The binder covers a largely nonpolar surface of ThiS, a thiamine biosynthesis protein from Micrococcales. This surface takes in the face of a β-sheet, a neighbouring alanine-rich helix and the protein's C-terminal tail. The binder is a 118-residue nanobody, numbered straight along its chain rather than by an antibody scheme. The structures and binding effects described here are plausible, but all are computed predictions, not measurements.

Target sequence: MESRSAPVPGPGTGASLPEIEVHLFAAVAAALGAERMLLRAGTVDEALGQLRAATDAPGARVLDSCSLLVNSVVCRDRTRALAPGDRVDVLPPFAGG

Starting nanobody: QVQLVEYGGGSVQAGGYLRLSCVASGSTSSIDAMGWYRQAPGKERELVASIYINDYKDYADSVKGRFTISRDNAKNTVYLQMNSLKPEDTAVYYCAALSSRYYGKEYWGQGTQVTVSS

This is the structural model for those sequences.
Amino acid sequence: MESRSAPVPGPGTGASLPEIEVHLFAAVAAALGAERMLLRAGTVDEALGQLRAATDAPGARVLDSCSLLVNSVVCRDRTRALAPGDRVDVLPPFAGG
Amino acid sequence: QVQLVEYGGGSVQAGGYLRLSCVASGSTSSIDAMGWYRQAPGKERELVASIYINDYKDYADSVKGRFTISRDNAKNTVYLQMNSLKPEDTAVYYCAALSSRYYGKEYWGQGTQVTVSS
Repeated sequence: MESRSAPVPGPGTGASLPEIEVHLFAAVAAALGAERMLLRAGTVDEALGQLRAATDAPGARVLDSCSLLVNSVVCRDRTRALAPGDRVDVLPPFAGG
Repeated sequence: QVQLVEYGGGSVQAGGYLRLSCVASGSTSSIDAMGWYRQAPGKERELVASIYINDYKDYADSVKGRFTISRDNAKNTVYLQMNSLKPEDTAVYYCAALSSRYYGKEYWGQGTQVTVSS
């Protein structure tokens, strides 16, 4: 089943990726230079991939240790589907450095 | 610059309770998270509880159900309510805060002693 919709800047044919609001905290926000981002991603894993691509190696390592919330609920399954308007919070561990 | 000051430490008997507070001052607008660490003599410092500005809270397994973290946004203050205290909770408790800027800079208080006698 094709989950991507039409092109530019949208996804491929058959479906479009939902637009989600990503909230970044602490070291993640510092690494990305932003506290909020709008992304088009079908899963949390896809959203993380876009965030990794937008930062450097230290920022990517911070992302690898983050807790993730979807609509304020802890998300352990990064492959679960996202819906339009979903909020994803990206929280680095408080243990810091 | 951010300064953190802890209040509320002291000595209690096992089964007792204490409430710690941590007041943040200075350039606090970039602080995204605050929390508490503790360090007992001869042990590594460990995270006790944390709270983010989105109200996400996390606790060490050893304190779940006994300790509660909360914050007062208007006062830049974070609280740790410690109930059913045990001698193993004896430690210096440090407030810490995390920034969304400068690569996630960390700020630390001077610590407050909590002693739980059996």

Each design makes one or more swaps in the current lead, the best nanobody so far, and is compared with it. The starting sequence is the first lead.

## Design 1: S100N

S100, in the binder's CDR3, hydrogen-bonds to the target's E35 and makes a backbone-to-backbone hydrogen bond with its A30. What does asparagine do here?

Result: Predicted affinity rises, and S100N is carried forward. N100 keeps the backbone bond and rests against E35 instead of hydrogen-bonding to it. The binder's neighbouring R101 gains a salt bridge with E35, which may account for the improvement.

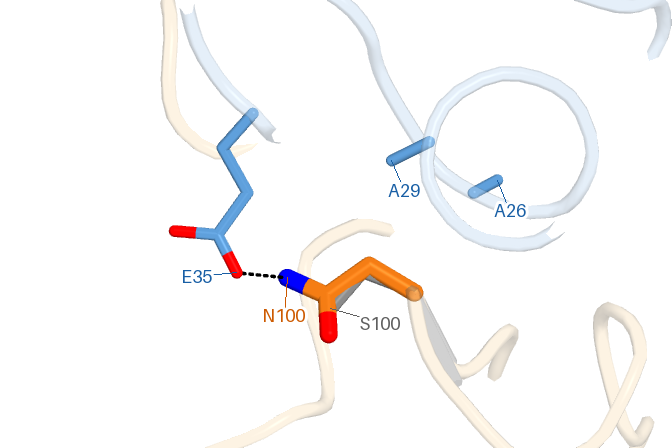
S100N near the target's A26, A29 and E35, with the old side chain gray, the new one orange and target residues blue. In every panel, a dashed line is a polar contact in that particular model; the discussion ignores those that don't recur across predictions.

## Design 2: Y103I

The CDR3 tyrosine Y103 only grazes the target's A30. How does isoleucine compare?

Result: The design outperforms the current lead in silico and replaces it. I103 nestles against the target's A30, A31 and P58, although the binder's N100 stops leaning on E35. A compact, branched side chain probably fits this nonpolar helical patch better than a broad ring.

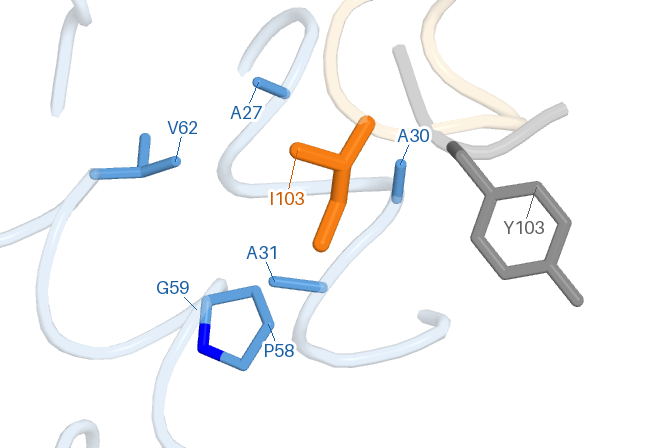
Y103I beside target residues including A30, A31 and P58.

## Design 3: G104R

G104, also in CDR3, lies just within reach of the target's A27. What happens when it becomes arginine?

Result: Predicted affinity falls sharply, and the model cannot place the binder reliably. There may be no room for a long, charged side chain, or the loop may need glycine's flexibility.

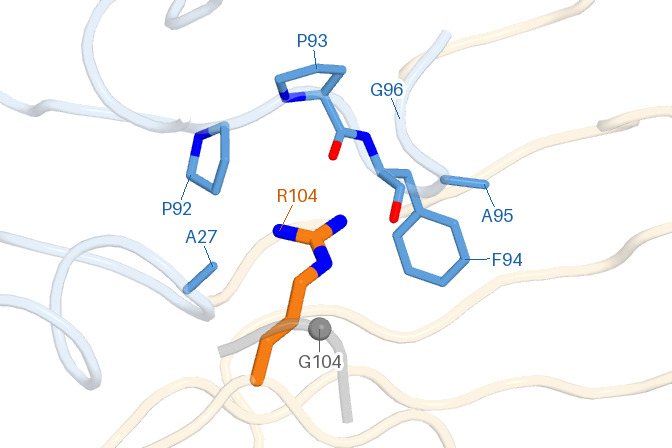
G104R laid onto the earlier pose, near the target's A27 and P92 to G96.

## Design 4: R101K

In the current lead, R101 of CDR3 has only slight contact with the target's A30 and E35. Is lysine, with the same charge, equivalent?

Result: The swap is expected to hurt. K101 brushes only A30, and the binder's I103 loses the target's P58. Arginine's longer reach toward E35 may help position the loop.

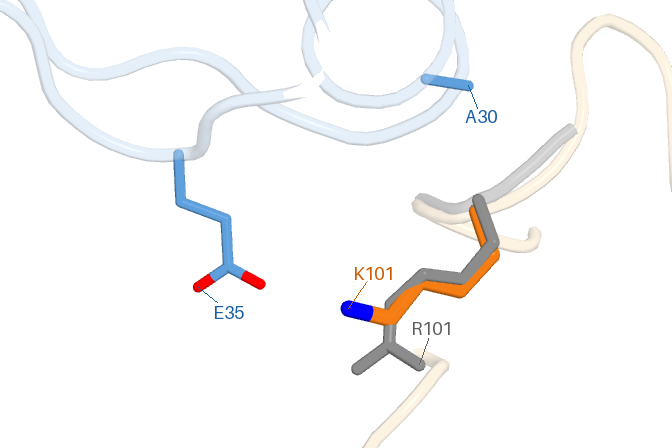
R101K with the target's A30 and E35.

## Design 5: N100S

The binder's N100 now touches the target's A26, hydrogen-bonds to E35 and keeps its backbone bond with A30. What does returning to serine do with I103 in place?

Result: This design underperforms in silico. S100 retains just the backbone bond, and I103 loses the target's P58. Serine seems too short to engage the surroundings as asparagine does, in line with design 1.

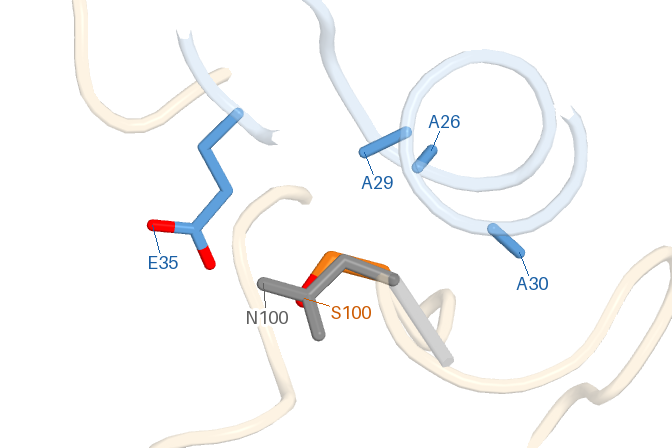
N100S among the target's A26, A29, A30 and E35.

## Design 6: I103L

The binder's I103 sits against the target's A30, A31 and P58. How does its isomer leucine fare?

Result: Leucine is expected to reduce affinity. It merely skims A30, a loss apparently not offset by the binder's N100 settling against the target's E35. Since the isomers are equal in size, the branching point likely matters.

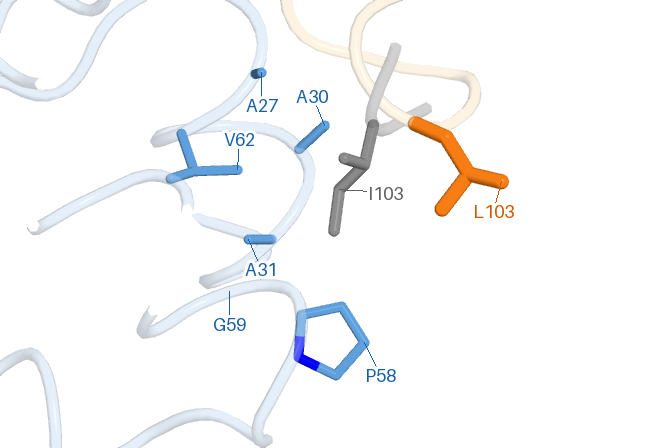
I103L facing target residues including A30, A31 and P58.

## Design 7: N54W

N54, in CDR2, touches F25 and hydrogen-bonds to D89 on the target's sheet. What is the effect of tryptophan?

Result: Predicted affinity falls steeply, with no dependable binding pose. The bulky ring probably crowds the sheet and cannot reproduce asparagine's bond to D89.

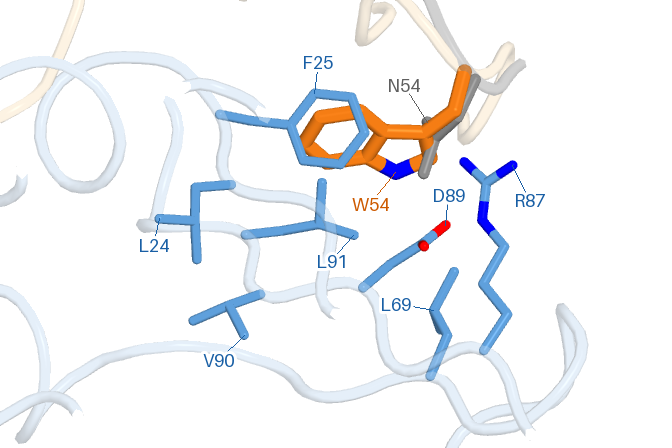
W54 from the N54W swap, overlaid on the earlier pose near the target's F25, R87, D89 and L91.

## Design 8: S50K

The small CDR2 residue S50 lies against F94 in the target's tail. What follows from lysine here?

Result: Lysine is expected to hurt badly, and no convincing complex emerges. It would likely force both bulk and an unpaired charge into the space around the phenylalanine ring.

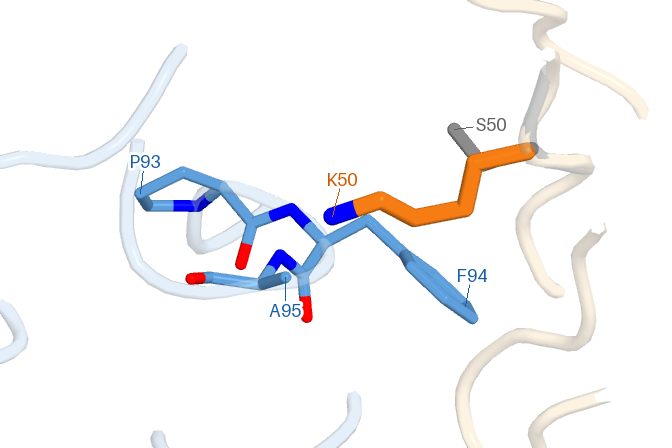
S50K superimposed on the earlier pose, with the target's P93, F94 and A95.

## Design 9: R101S

The binder's R101 sits at the fringe of the target's A30 and E35. How does a short, neutral serine perform?

Result: It underperforms the current lead in silico. S101 stays marginally in touch with A30, while the binder's I103 loses its close fit with A30 and P58. As with lysine, replacing arginine disturbs a neighbour, suggesting that R101 supports the loop's placement.

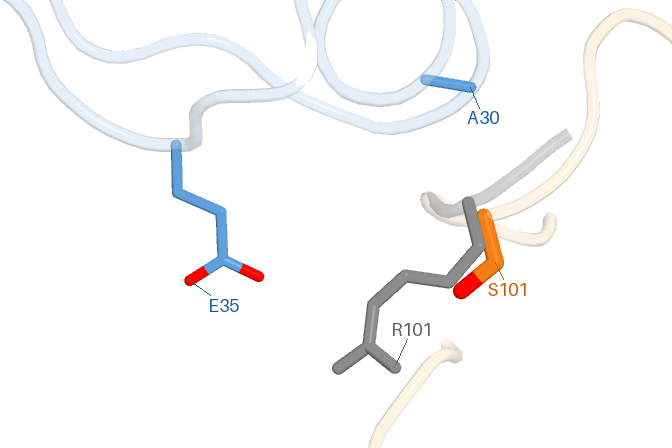
R101S next to the target's A30 and E35.

## Design 10: G35H

G35, in the binder's CDR1, makes faint contact with the target's F94. What does histidine bring?

Result: Histidine is expected to reduce affinity greatly, and the binder's position becomes uncertain. Its ring plausibly competes for the space that F94 occupies.

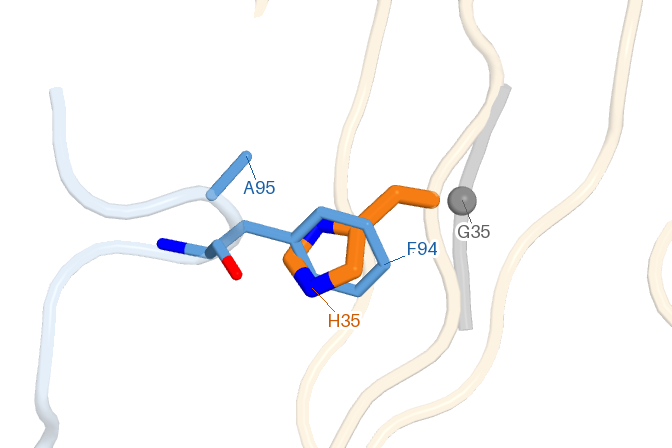
G35H placed on the earlier pose, beside the target's F94 and A95.

## Design 11: Y52I

Y52 of CDR2 lies against the target's F25 and L91 and hydrogen-bonds to the backbone of P92. How does isoleucine do in its place?

Result: The design underperforms by a wide margin in silico, yielding no trustworthy pose. Isoleucine lacks both the broad ring and the hydroxyl, so it probably cannot bridge the target's sheet and tail.

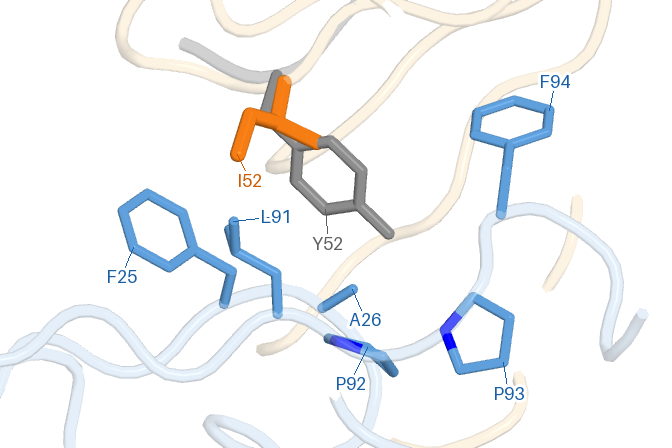
Y52I mapped onto the earlier pose, among target residues including F25, L91, P92 and F94.

## Design 12: Y56M/N100R

Y56 of CDR2 covers the target's L69 and L91, while the binder's N100 engages A26, A30 and E35. What do methionine and arginine do together?

Result: Predicted affinity falls a long way. Yet M56 still covers L69 and L91, and R100 keeps A26 and the backbone bond to A30, resting against E35 without a hydrogen bond. Elsewhere, the binder's A96 loses the target's F94, while its D32 and Y37 gain contacts. These shifts do not explain so large a drop, and neither swap can be singled out.

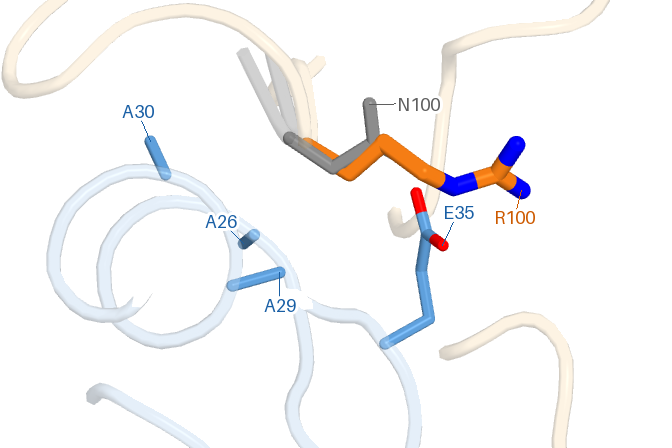
The N100R swap with the target's A26, A29, A30 and E35.

## Design 13: S99G

S99, in CDR3, lightly brushes the target's A26 and A27. What happens without its side chain?

Result: The swap is expected to hurt. G99 grazes only A26. The binder's N100 loses A26 and its backbone bond to A30, and its Y52 loses the target's F25, despite new contacts from binder residues D32, Y56 and R101. Glycine may leave the loop too loose to hold its alignment with the helix.

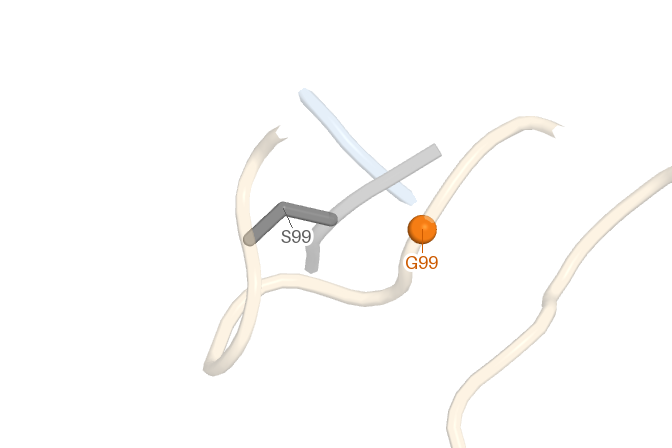
S99G, with no target residue close enough to be drawn.

## Design 14: G35A/E106T

The binder's G35 is at the edge of the target's F94, and E106 of CDR3 scarcely reaches the target's A95. How do alanine and threonine fare as a pair?

Result: The pair is expected to enhance affinity, and both swaps enter the current lead. A35 presses against F94, while T106 has no lasting target contact. The binder's Y52 gains F94, Y56 gains V74, and Y37 hydrogen-bonds to the backbone of A95, though binder residues A96 and I103 lose F94 and P58 respectively. A methyl group may fill a gap too small for histidine, but neither swap is tested alone, so the credit cannot be assigned.

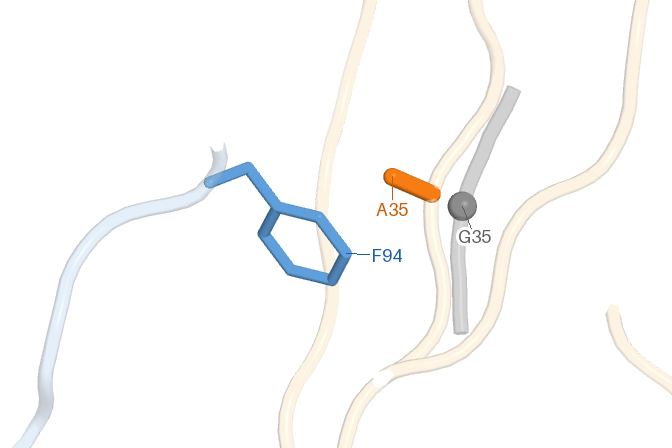
The G35A swap beside the target's F94.

## Design 15: Y52F/N100R

The binder's Y52 now contacts the target's F25, L91 and F94 and hydrogen-bonds to the P92 backbone. Its N100 touches A26 and bonds to the A30 backbone. What do phenylalanine and arginine change?

Result: Predicted affinity falls. F52 keeps the nonpolar contacts and touches P92, but has no hydroxyl to bond with it. R100 keeps asparagine's contacts and adds a salt bridge with the target's E35, and the binder's D32 gains contact with A26. The missing hydrogen bond could be the cost, but arginine, also present in design 12, could equally be responsible.

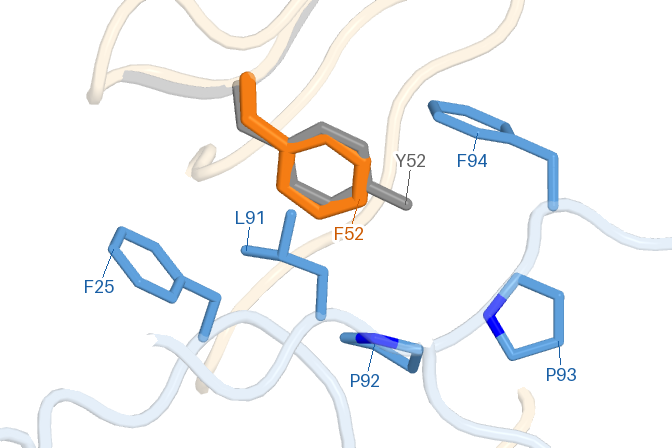
The Y52F swap among the target's F25, L91, P92, P93 and F94.

## Design 16: I103Y

In the current lead, I103 rests on the target's A30 and A31. What does restoring tyrosine do in this setting?

Result: The reversal is expected to reduce affinity. Y103 again only skims A30. Together with the leucine result, this suggests that the patch suits isoleucine's particular shape.

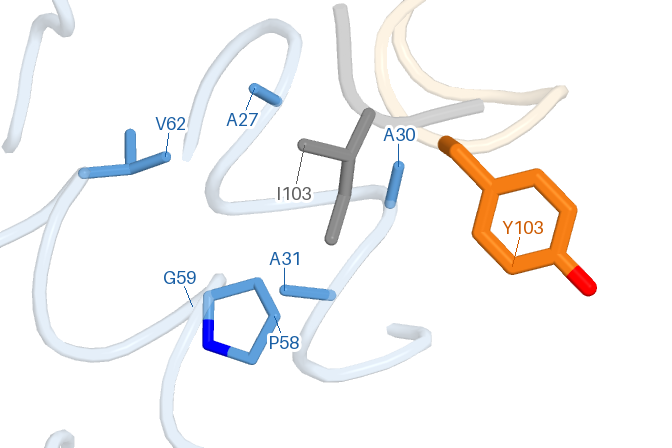
I103Y opposite target residues including A30, A31 and P58.

## Design 17: L98F

L98, in CDR3, contacts both A26 and F94 of the target. How does the larger, aromatic phenylalanine compare?

Result: It underperforms severely in silico, and the model settles on no reliable arrangement. The rigid ring probably overfills the space that leucine occupies between these residues.

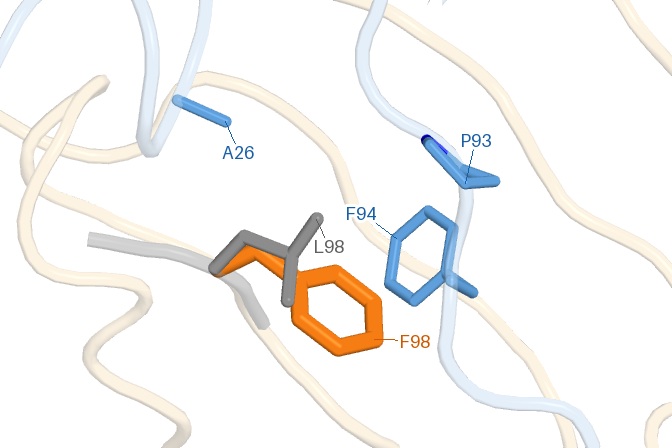
L98F set onto the earlier pose, with the target's A26, P93 and F94.

## Design 18: Y56D

The binder's Y56 spreads over the target's L69, V74 and L91. What is the effect of aspartate?

Result: Predicted affinity falls drastically, leaving no credible pose. A short, charged side chain would likely uncover this hydrophobic patch and be costly to bury against it.

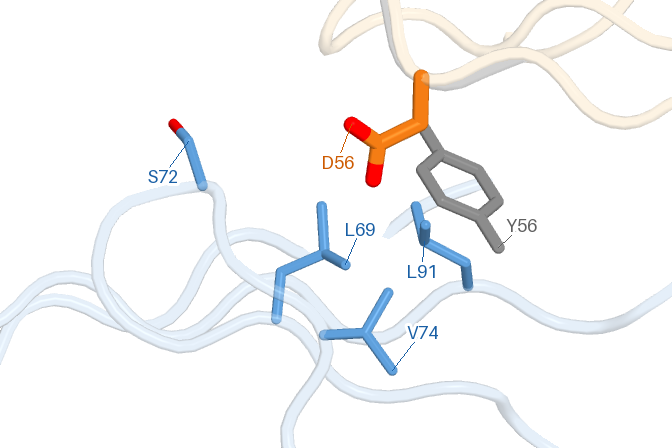
Y56D overlaid on the earlier pose, near the target's L69, S72, V74 and L91.

## The overall best

Design 14 is the best overall, carrying G35A/S100N/Y103I/E106T relative to the start. Its predicted affinity is far higher than the starting nanobody's, and its interface is modelled with confidence.

Final nanobody: QVQLVEYGGGSVQAGGYLRLSCVASGSTSSIDAMAWYRQAPGKERELVASIYINDYKDYADSVKGRFTISRDNAKNTVYLQMNSLKPEDTAVYYCAALSNRYIGKTYWGQGTQVTVSS

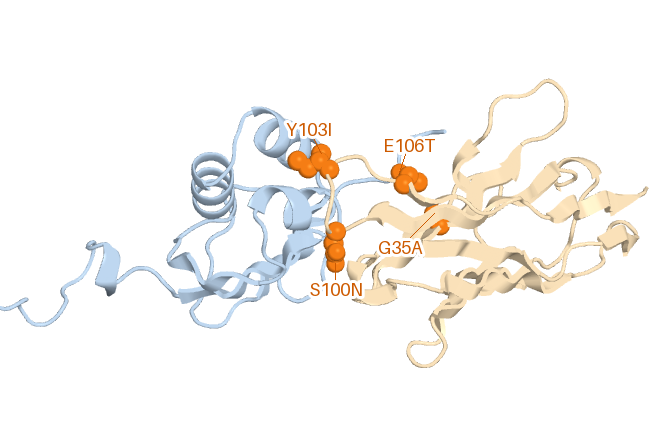
The whole final complex, with the target pale blue, the binder pale orange and the side chains that differ from the start as orange spheres.

## What this target wants

The predictions favor a close-fitting pocket for the target's F94, lined by the binder's A33, A35, Y37, L47, S50, Y52 and L98. They favor small residues at 35 and 50 and leucine at 98. Histidine, lysine and phenylalanine, respectively, are swaps to avoid there.

Over the target's sheet, the favored binder has tyrosine at 52, covering F25 and L91 while bonding to the P92 backbone, and asparagine at 54, bonding to D89. At 56 it has a broad, uncharged side chain, tyrosine, over L69, V74 and L91. Isoleucine at 52, tryptophan at 54 and aspartate at 56 are all expected to hurt greatly.

Along the target's helix, the predictions favor asparagine at binder position 100, with its backbone bonded to A30, and β-branched isoleucine at 103 against A30 and A31. The binder's S99, R101 and G104 are best kept despite their slight contacts, probably because they shape CDR3. Overall, the predictions favor nonpolar side chains sized to their sites and preserved hydrogen bonds to the target's backbone, without added bulk or charge in tight spaces.